# Recognition of Prefoldin Subunit 6 by a Nanobody

The surface of prefoldin subunit 6 covered by this nanobody consisted of two short strands, their connecting loop and the neighboring helices. Strand edges offer backbone hydrogen bonds, whereas helices present mainly side chains.

Target sequence: MAEAIQKKLHSEMEKYTQMQKDVSKSMSARQKLEAQLTENNIVKEELGLLESTNTVYKLIGPVLVKQDLDEAKATVTKRLEYINGEIQRYETLLKEMEKKSEQHREVLSSLQQEYQRAQGLTVGKV

Starting nanobody: DVQLVESGGGLVQPGGSLRLSCAASGRILSNYLLGWFRQAPGKEREFIGAISVSDGSTYYALSEYGRFTISRDNSKNTLYLQMNSLRPEDTAVYYCAALRLYASATWAGVAYWGQGTLVTVSS

A model of the two together, with the target as the first chain:
């Protein structure tokens, strides 16, 4: 009885610990993507202020290299689509992880109470 | 708004030197480069070089090989193009321009143009 409860408690604690590591990793990845989204949206808006006859230049060290404006816009647009898709994927994953994490906390709380009761039941035995 | 006025163009013999000036006025933001372009007859406008408003760093076209030097007098908001060892191929209208930096200084695009000053290199 107490041994079986302790074994399950240990297993659930391991699951909870792994879930917390996965949440932290996913939160960090989402934060990086959100920063990239902000930066690329600024680029898209600023490139949109340029007319189709304007030429853009890419800074490579001490050199500016001529770049096609339409190609630059297309690249940024495709990058934004990818980043938005990844953010939505992480939002869904984090919601699922939060739900599972709450379930694990409830199971852990219940097991801890059972274990304490089992310990109290064994106090009267010598 | 930014206003750019070039001066100093004219007729010069091959091998000669010329210094162009650009008086810049208006809202010159720290994320601007001030630079020079040129356009020879029948050719596309080409970048020569630019200088950063914020830190004075200079940038040159990949094809530029040191005959031209860009400098700026911050106290007068004046951009200079020193041209040495001039050749007939340097005959063009020279334009002052303000370039805006984008994406943490990864990209630059021209926001304002001057009216241009003609340089003729002829024997």
């Amino acid at each position: 009885m107490a041994e079986a409860i302790q074994k399950k408690l240990h297993s659930e604690m391991e699951k909870y610990t792994q879930m917390q590591k996965d949440v932290s990793k996913s939160m960090s990845a989402r934060q990086k993507l959100e920063a990239q989204l902000t930066e690329n949206n600024i680029v898209k808006e600023e490139l949109g202020l340029l007319e189709s006859t304007n030429t853009v230049y890419k800074l490579i060290g001490p050199v500016l290299v001529k770049q096609d404006l339409d190609e630059a816009k297309a690249t940024v647009t495709k990058r934004l689509e990818y980043i938005n898709g990844e953010i939505q994927r992480y939002e869904t994953l984090l919601k699922e992880m939060e739900k599972k994490s709450e379930q694990h906390r409830e199971v852990l709380s219940s097991l801890q109470q059972e274990y304490q009761r089992a310990q109290g039941l064994t106090v009267g035995k010598v | 708004d930014v206003q750019l006025v070039e001066s100093g163009g004219g007729l010069v013999q091959p091998g000669g030197s010329l210094r162009l000036s650009c008086a810049a006025s208006g809202r010159i933001l720290s994320n601007y480069l001030l630079g020079w372009f040129r356009q020879a007859p029948g050719k596309e406008r080409e970048f020569i070089g630019a200088i950063s408003v914020s830190d004075g760093s200079t940038y040159y076209a990949l094809s530029e090989y040191g005959r031209f030097t860009i400098s700026r007098d911050n106290s007068k908001n004046t951009l200079y193009l020193q041209m040495n060892s001039l050749r007939p191929e340097d005959t063009a209208v020279y334009y002052c321009a303000a370039l805006r930096l984008y994406a943490s200084a990864t990209w630059a695009g021209v926001a304002y143009w001057g009216q241009g000053t003609l340089v003729t290199v002829s024997s």

Numbering runs sequentially along each chain, without an antibody scheme. Initially, the binder's CDR3 loop paired with the backbone of target Tyr57 and Leu59 and reached the helices. Its CDR2 lay against target Leu59 and Pro62. From the framework, Phe37 and Phe47 met target Tyr57, and Glu44 formed a salt bridge with target Lys66.

However plausible, all structures and binding effects described here were computed rather than measured. Each candidate carried one replacement in the current lead, at first the starting nanobody.

## 1. Arg100→Val

Binder Arg100, in CDR3, had no stable contact with the target. What Arg100→Val did, in essence, was reduce predicted binding, and the current lead stood. The candidate could not be placed reliably, so contacts did not explain the loss.

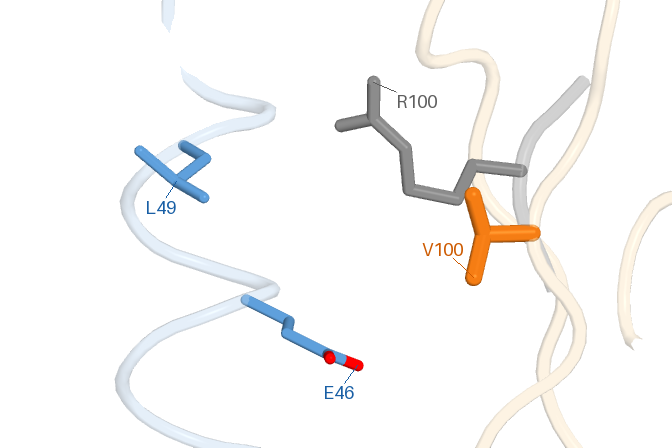
Arg100→Val, with the old side chain in gray, the new one in orange, and target Glu46 and Leu49 in blue. Only one of the repeated predictions is pictured each time, with dashes for its possible hydrogen bonds; the text goes by what most predictions agree on, which may be fewer bonds.

## 2. Ala105→Phe

Ala105 of CDR3 only grazed target Leu59. The Ala105→Phe candidate's engagement with the target was predicted to fade, and it was set aside. No dependable binding geometry emerged; possibly the loop had no room for a phenyl ring beside the strand.

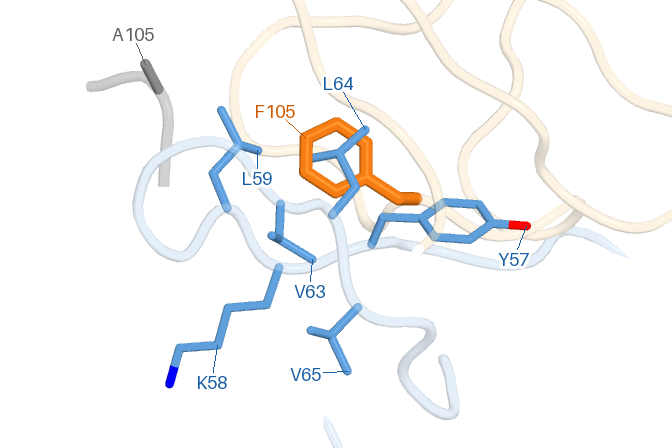
Ala105→Phe, overlaid on the earlier design's pose, with target Tyr57 to Leu59 and Val63 to Val65.

## 3. Arg100→Phe

This replacement put an aromatic ring in place of binder Arg100, which lacked a steady target partner. Following Arg100→Phe, the binder was expected to bind more weakly, so arginine stayed. The modelled arrangement was uncertain. Since valine had also lost ground, arginine's charge or flexibility may have mattered more than its bulk.

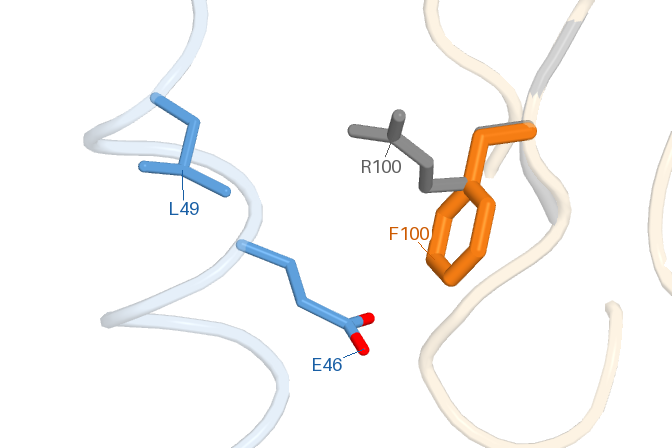
Arg100→Phe, overlaid on the earlier design's pose, with target Glu46 and Leu49.

## 4. Trp107→Glu

Trp107 of CDR3 rested against target Lys58, Gln67 and Ala72. When Trp107→Glu was evaluated for its effect on binding, the computed verdict was unfavorable, and tryptophan was retained. No trustworthy complex was obtained. A short, charged side chain probably could not replace a broad ring spanning strand, loop and helix, even with a lysine nearby.

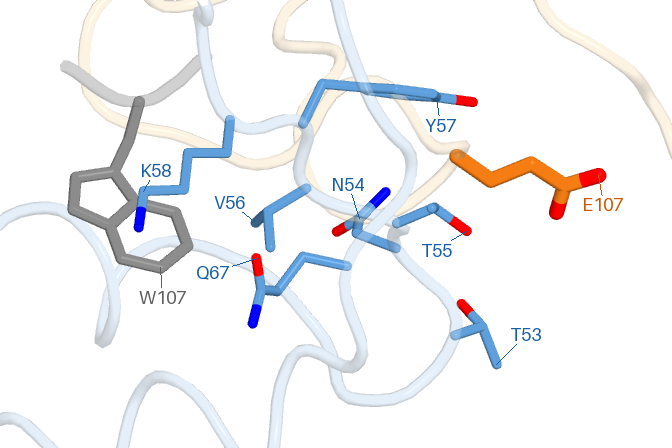
Trp107→Glu, overlaid on the earlier design's pose, with target Thr53 to Lys58 and Gln67.

## 5. Thr106→Pro

Thr106 of CDR3 shared a backbone hydrogen bond with target Leu59. Bearing Thr106→Pro, the binder was predicted to bind less strongly, and the replacement was dropped. Its placement remained unresolved. Proline lacks an amide hydrogen and restricts the backbone, either of which could have disturbed pairing with the strand.

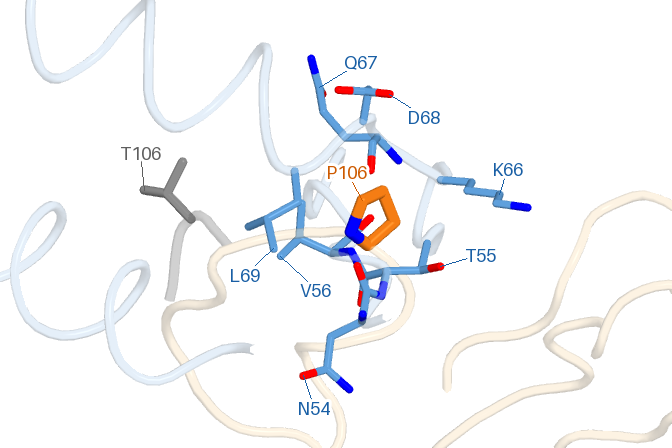
Thr106→Pro, overlaid on the earlier design's pose, with target Asn54 to Val56 and Lys66 to Leu69.

## 6. Ala108→Met

Ala108 of CDR3 paired through its backbone with that of target Tyr57. The basic effect of Ala108→Met was to lower predicted binding, leaving the current lead in place. New contacts could not be assigned with confidence, but the longer side chain may have crowded the closely paired backbones.

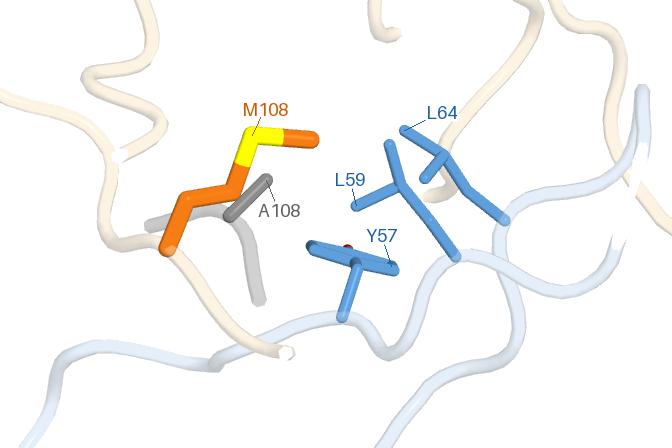
Ala108→Met, overlaid on the earlier design's pose, with target Tyr57, Leu59 and Leu64.

## 7. Thr58→Gly

Binder Thr58, in CDR2, made only glancing contact with target Pro62. The Thr58→Gly candidate's modelled engagement with the target intensified, and it became the current lead.

Glycine's own contact was equally marginal, but nearby binder Tyr60 gained packing against target Pro62 and a backbone hydrogen bond with target Leu64. Glycine's conformational freedom perhaps let the adjoining segment settle against the strand.

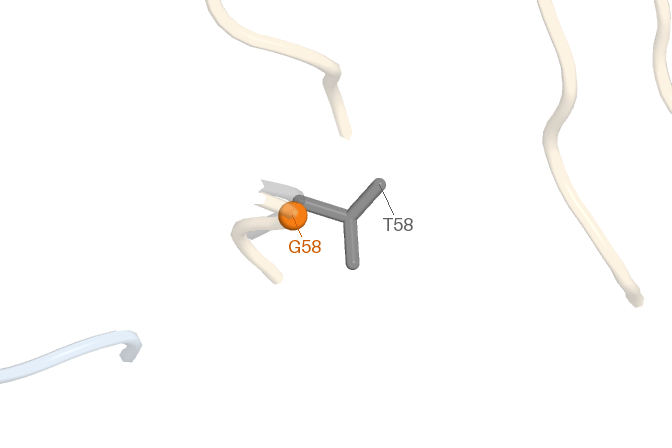
Thr58→Gly, with no target residue close enough to be drawn.

## 8. Tyr102→Arg

Tyr102 of CDR3 lay against Glu46 on a target helix. Following Tyr102→Arg, the binder was predicted to bind far more weakly, and tyrosine was kept. Although arginine can pair with glutamate, no convincing bound arrangement appeared. The site seemed to need tyrosine's shape more than a complementary charge.

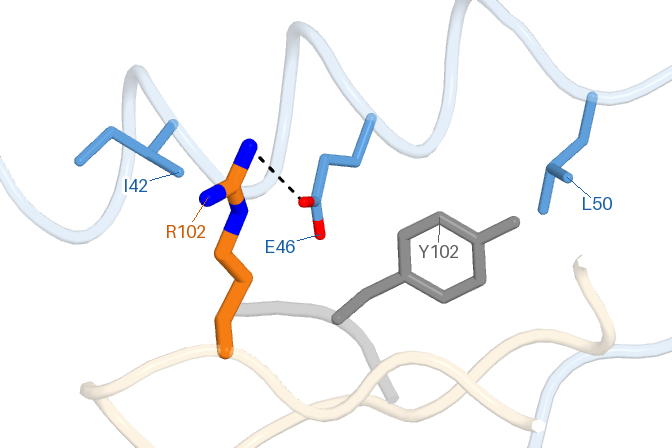
Tyr102→Arg, with target Ile42, Glu46 and Leu50.

## 9. Tyr59→Ile

Binder Tyr59, in CDR2, covered target Leu59, Pro62 and Leu64. Tyr59→Ile was assessed for its effect on binding, and the prediction was unfavorable, so the current lead was unchanged. The candidate's position on the target was uncertain. Isoleucine is hydrophobic, but presumably lacked the reach and flat face to cover this nonpolar patch.

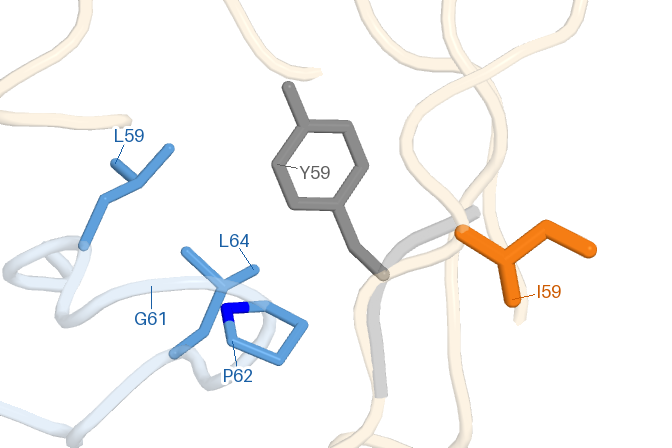
Tyr59→Ile, with target Leu59, Gly61, Pro62 and Leu64.

## 10. Leu99→Arg

Leu99 of CDR3 lightly brushed target Tyr57 and Leu64. Carrying Leu99→Arg, the binder was expected to bind much less strongly, and the candidate was discarded. Modelling gave no reliable complex. A charge beside these largely nonpolar residues may have been costly, or leucine may have supported the shape of CDR3.

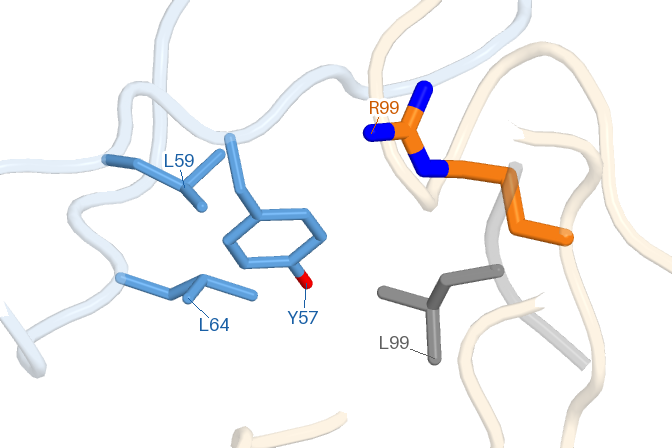
Leu99→Arg, overlaid on the earlier design's pose, with target Tyr57, Leu59 and Leu64.

## 11. Ser104→His

Ser104 of CDR3 had no persistent target contact. What Ser104→His did was boost predicted binding, and it joined Gly58 in the current lead.

Histidine lay against Ala35, Gln36 and Glu39 of the target helix and made a backbone hydrogen bond to Glu39. Binder Ala103 and Ala105 gained backbone hydrogen bonds to the same glutamate, with Ala105 also packing against it. The larger side chain probably helped seat this turn around the carboxylate.

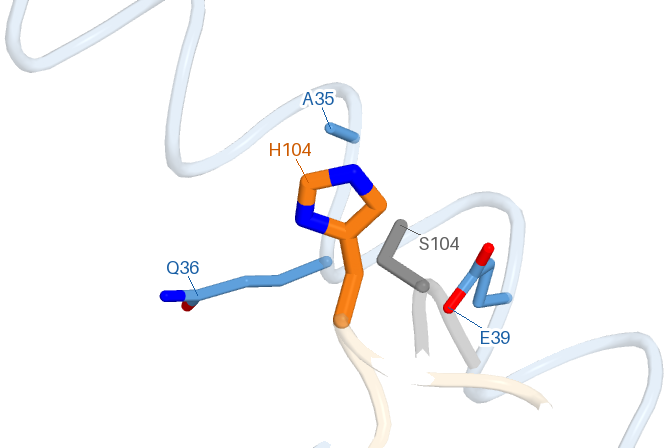
Ser104→His, with the old binder overlaid on the new pose beside target Ala35, Gln36 and Glu39.

## 12. Gly109→Ile

Gly109 of CDR3 made no consistent contact with the target. Engagement was computed to strengthen in the Gly109→Ile candidate, which became the current lead.

Isoleucine packed against target Glu46. Binder Thr106 gained a hydrogen bond to target Lys58, while binder Tyr59 and Trp107 gained packing against target Leu64 and Tyr57, respectively. Trp107 lost contact with target Leu47, and binder Ala105 lost a backbone hydrogen bond to target Arg79. The branched side chain may have filled a gap and stiffened the loop enough to outweigh those losses.

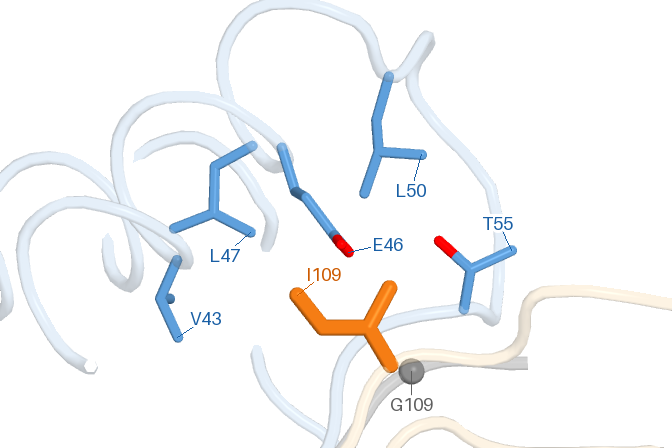
Gly109→Ile, with target Val43, Glu46, Leu47, Leu50 and Thr55.

## 13. Tyr102→Leu

Binder Tyr102 now lay across target Glu39, Ile42, Val43 and Glu46, hydrogen-bonding to Glu46. After Tyr102→Leu, predicted binding was far weaker, and the current lead stood.

Leucine reached only target Val43 and Glu46. Binder Ala103 and His104 lost their backbone hydrogen bonds to target Glu39, and His104 left target Ala35. His104 formed a different hydrogen bond to Glu39, and binder Leu101 and Ile109 met target Leu59 and Leu50, respectively, but these gains apparently could not compensate. Tyrosine's ring likely positioned the neighboring turn as well as covering the helix.

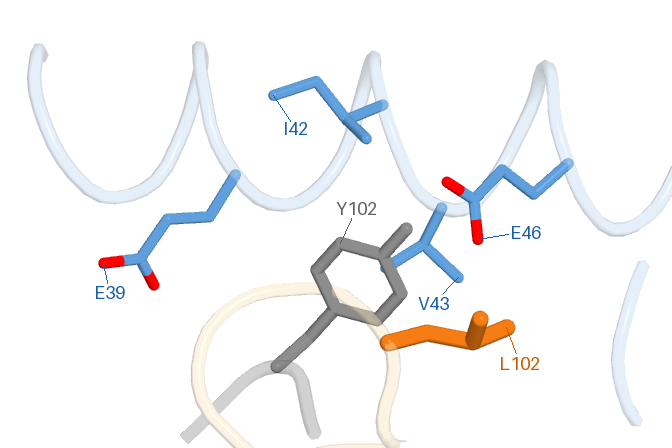
Tyr102→Leu, with target Glu39, Ile42, Val43 and Glu46.

## 14. His104→Gln

Binder His104 touched target Ala35, Gln36 and Glu39, with a backbone hydrogen bond to Glu39. On evaluation, the predicted effect of His104→Gln on binding was about neutral, and histidine was retained. Glutamine preserved all these contacts except that with Ala35, suggesting that a polar side chain of similar reach could serve without a ring.

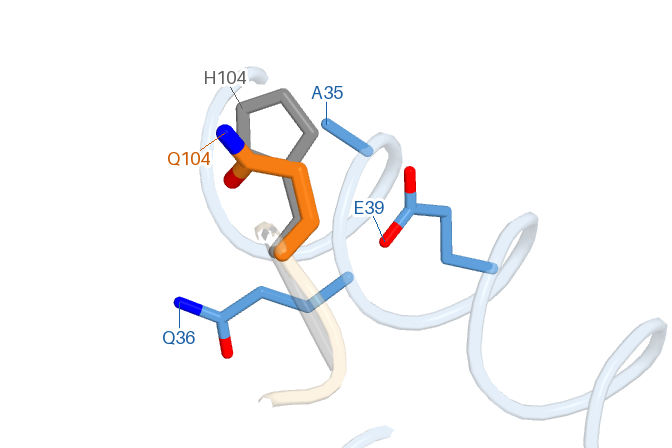
His104→Gln, with target Ala35, Gln36 and Glu39.

## 15. Tyr102→Thr

This candidate placed threonine at binder position 102, where tyrosine spanned target Glu39, Ile42, Val43 and Glu46. Bearing Tyr102→Thr, the binder was predicted to bind far less strongly, and the replacement was not adopted.

Threonine packed only against target Glu46, without tyrosine's hydrogen bond. Binder Ala103 lost its bond to target Glu39, and binder His104 withdrew from target Ala35 and Gln36, although binder Leu101 gained contact with target Leu59. A hydroxyl on a short side chain seemed no substitute for one on an aromatic ring.

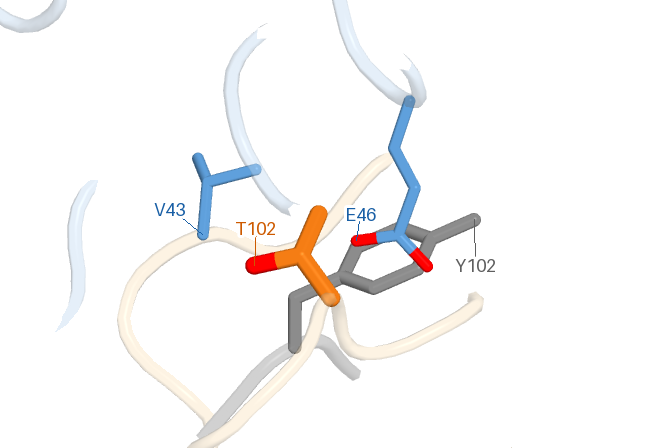
Tyr102→Thr, with the old binder overlaid on the new pose beside target Val43 and Glu46.

## What the target asked of a binder

The best design combined Thr58→Gly, Ser104→His and Gly109→Ile. Its predicted binding was far better than that of the starting nanobody, and its interface was modelled with confidence.

Final sequence: DVQLVESGGGLVQPGGSLRLSCAASGRILSNYLLGWFRQAPGKEREFIGAISVSDGSGYYALSEYGRFTISRDNSKNTLYLQMNSLRPEDTAVYYCAALRLYAHATWAIVAYWGQGTLVTVSS

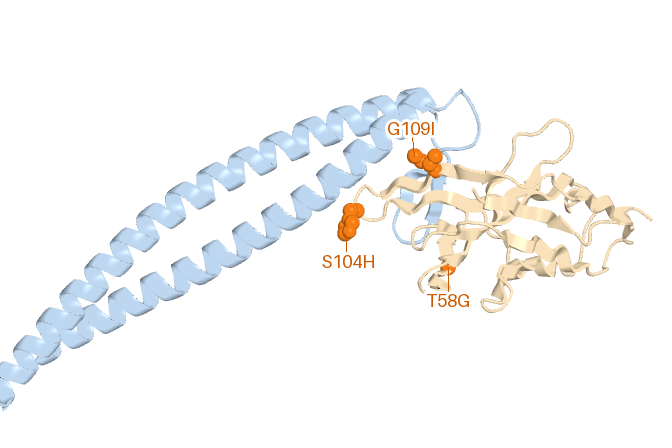
The whole final complex, with the target in pale blue, the binder in pale orange, and side chains differing from the start as orange spheres.

Along the target strands, the predictions favored backbone pairing: binder Thr106, Ala108 and Val110 with target Leu59, Tyr57 and Thr55, respectively, and binder Tyr60 with target Pro62 and Leu64. Aromatic packing accompanied these bonds, from binder Tyr59 and Trp107 and from Phe37 and Phe47, the last two never varied.

Against the helix, they strongly favored tyrosine at binder position 102, followed by a turn whose backbone bonded to target Glu39. Histidine or glutamine suited binder position 104, and isoleucine suited 109. Binder Arg100, initially without a partner, formed a salt bridge with target Glu46 in the final model.

Elsewhere in the binder, the predictions favored flexible glycine at 58 and small residues at 105 and 108. They disfavored proline at 106, hydrophobic replacements at 100, and the nonaromatic replacements tried at 59 and 107. The heaviest predicted penalties came from placing arginine at 99 or giving up Tyr102.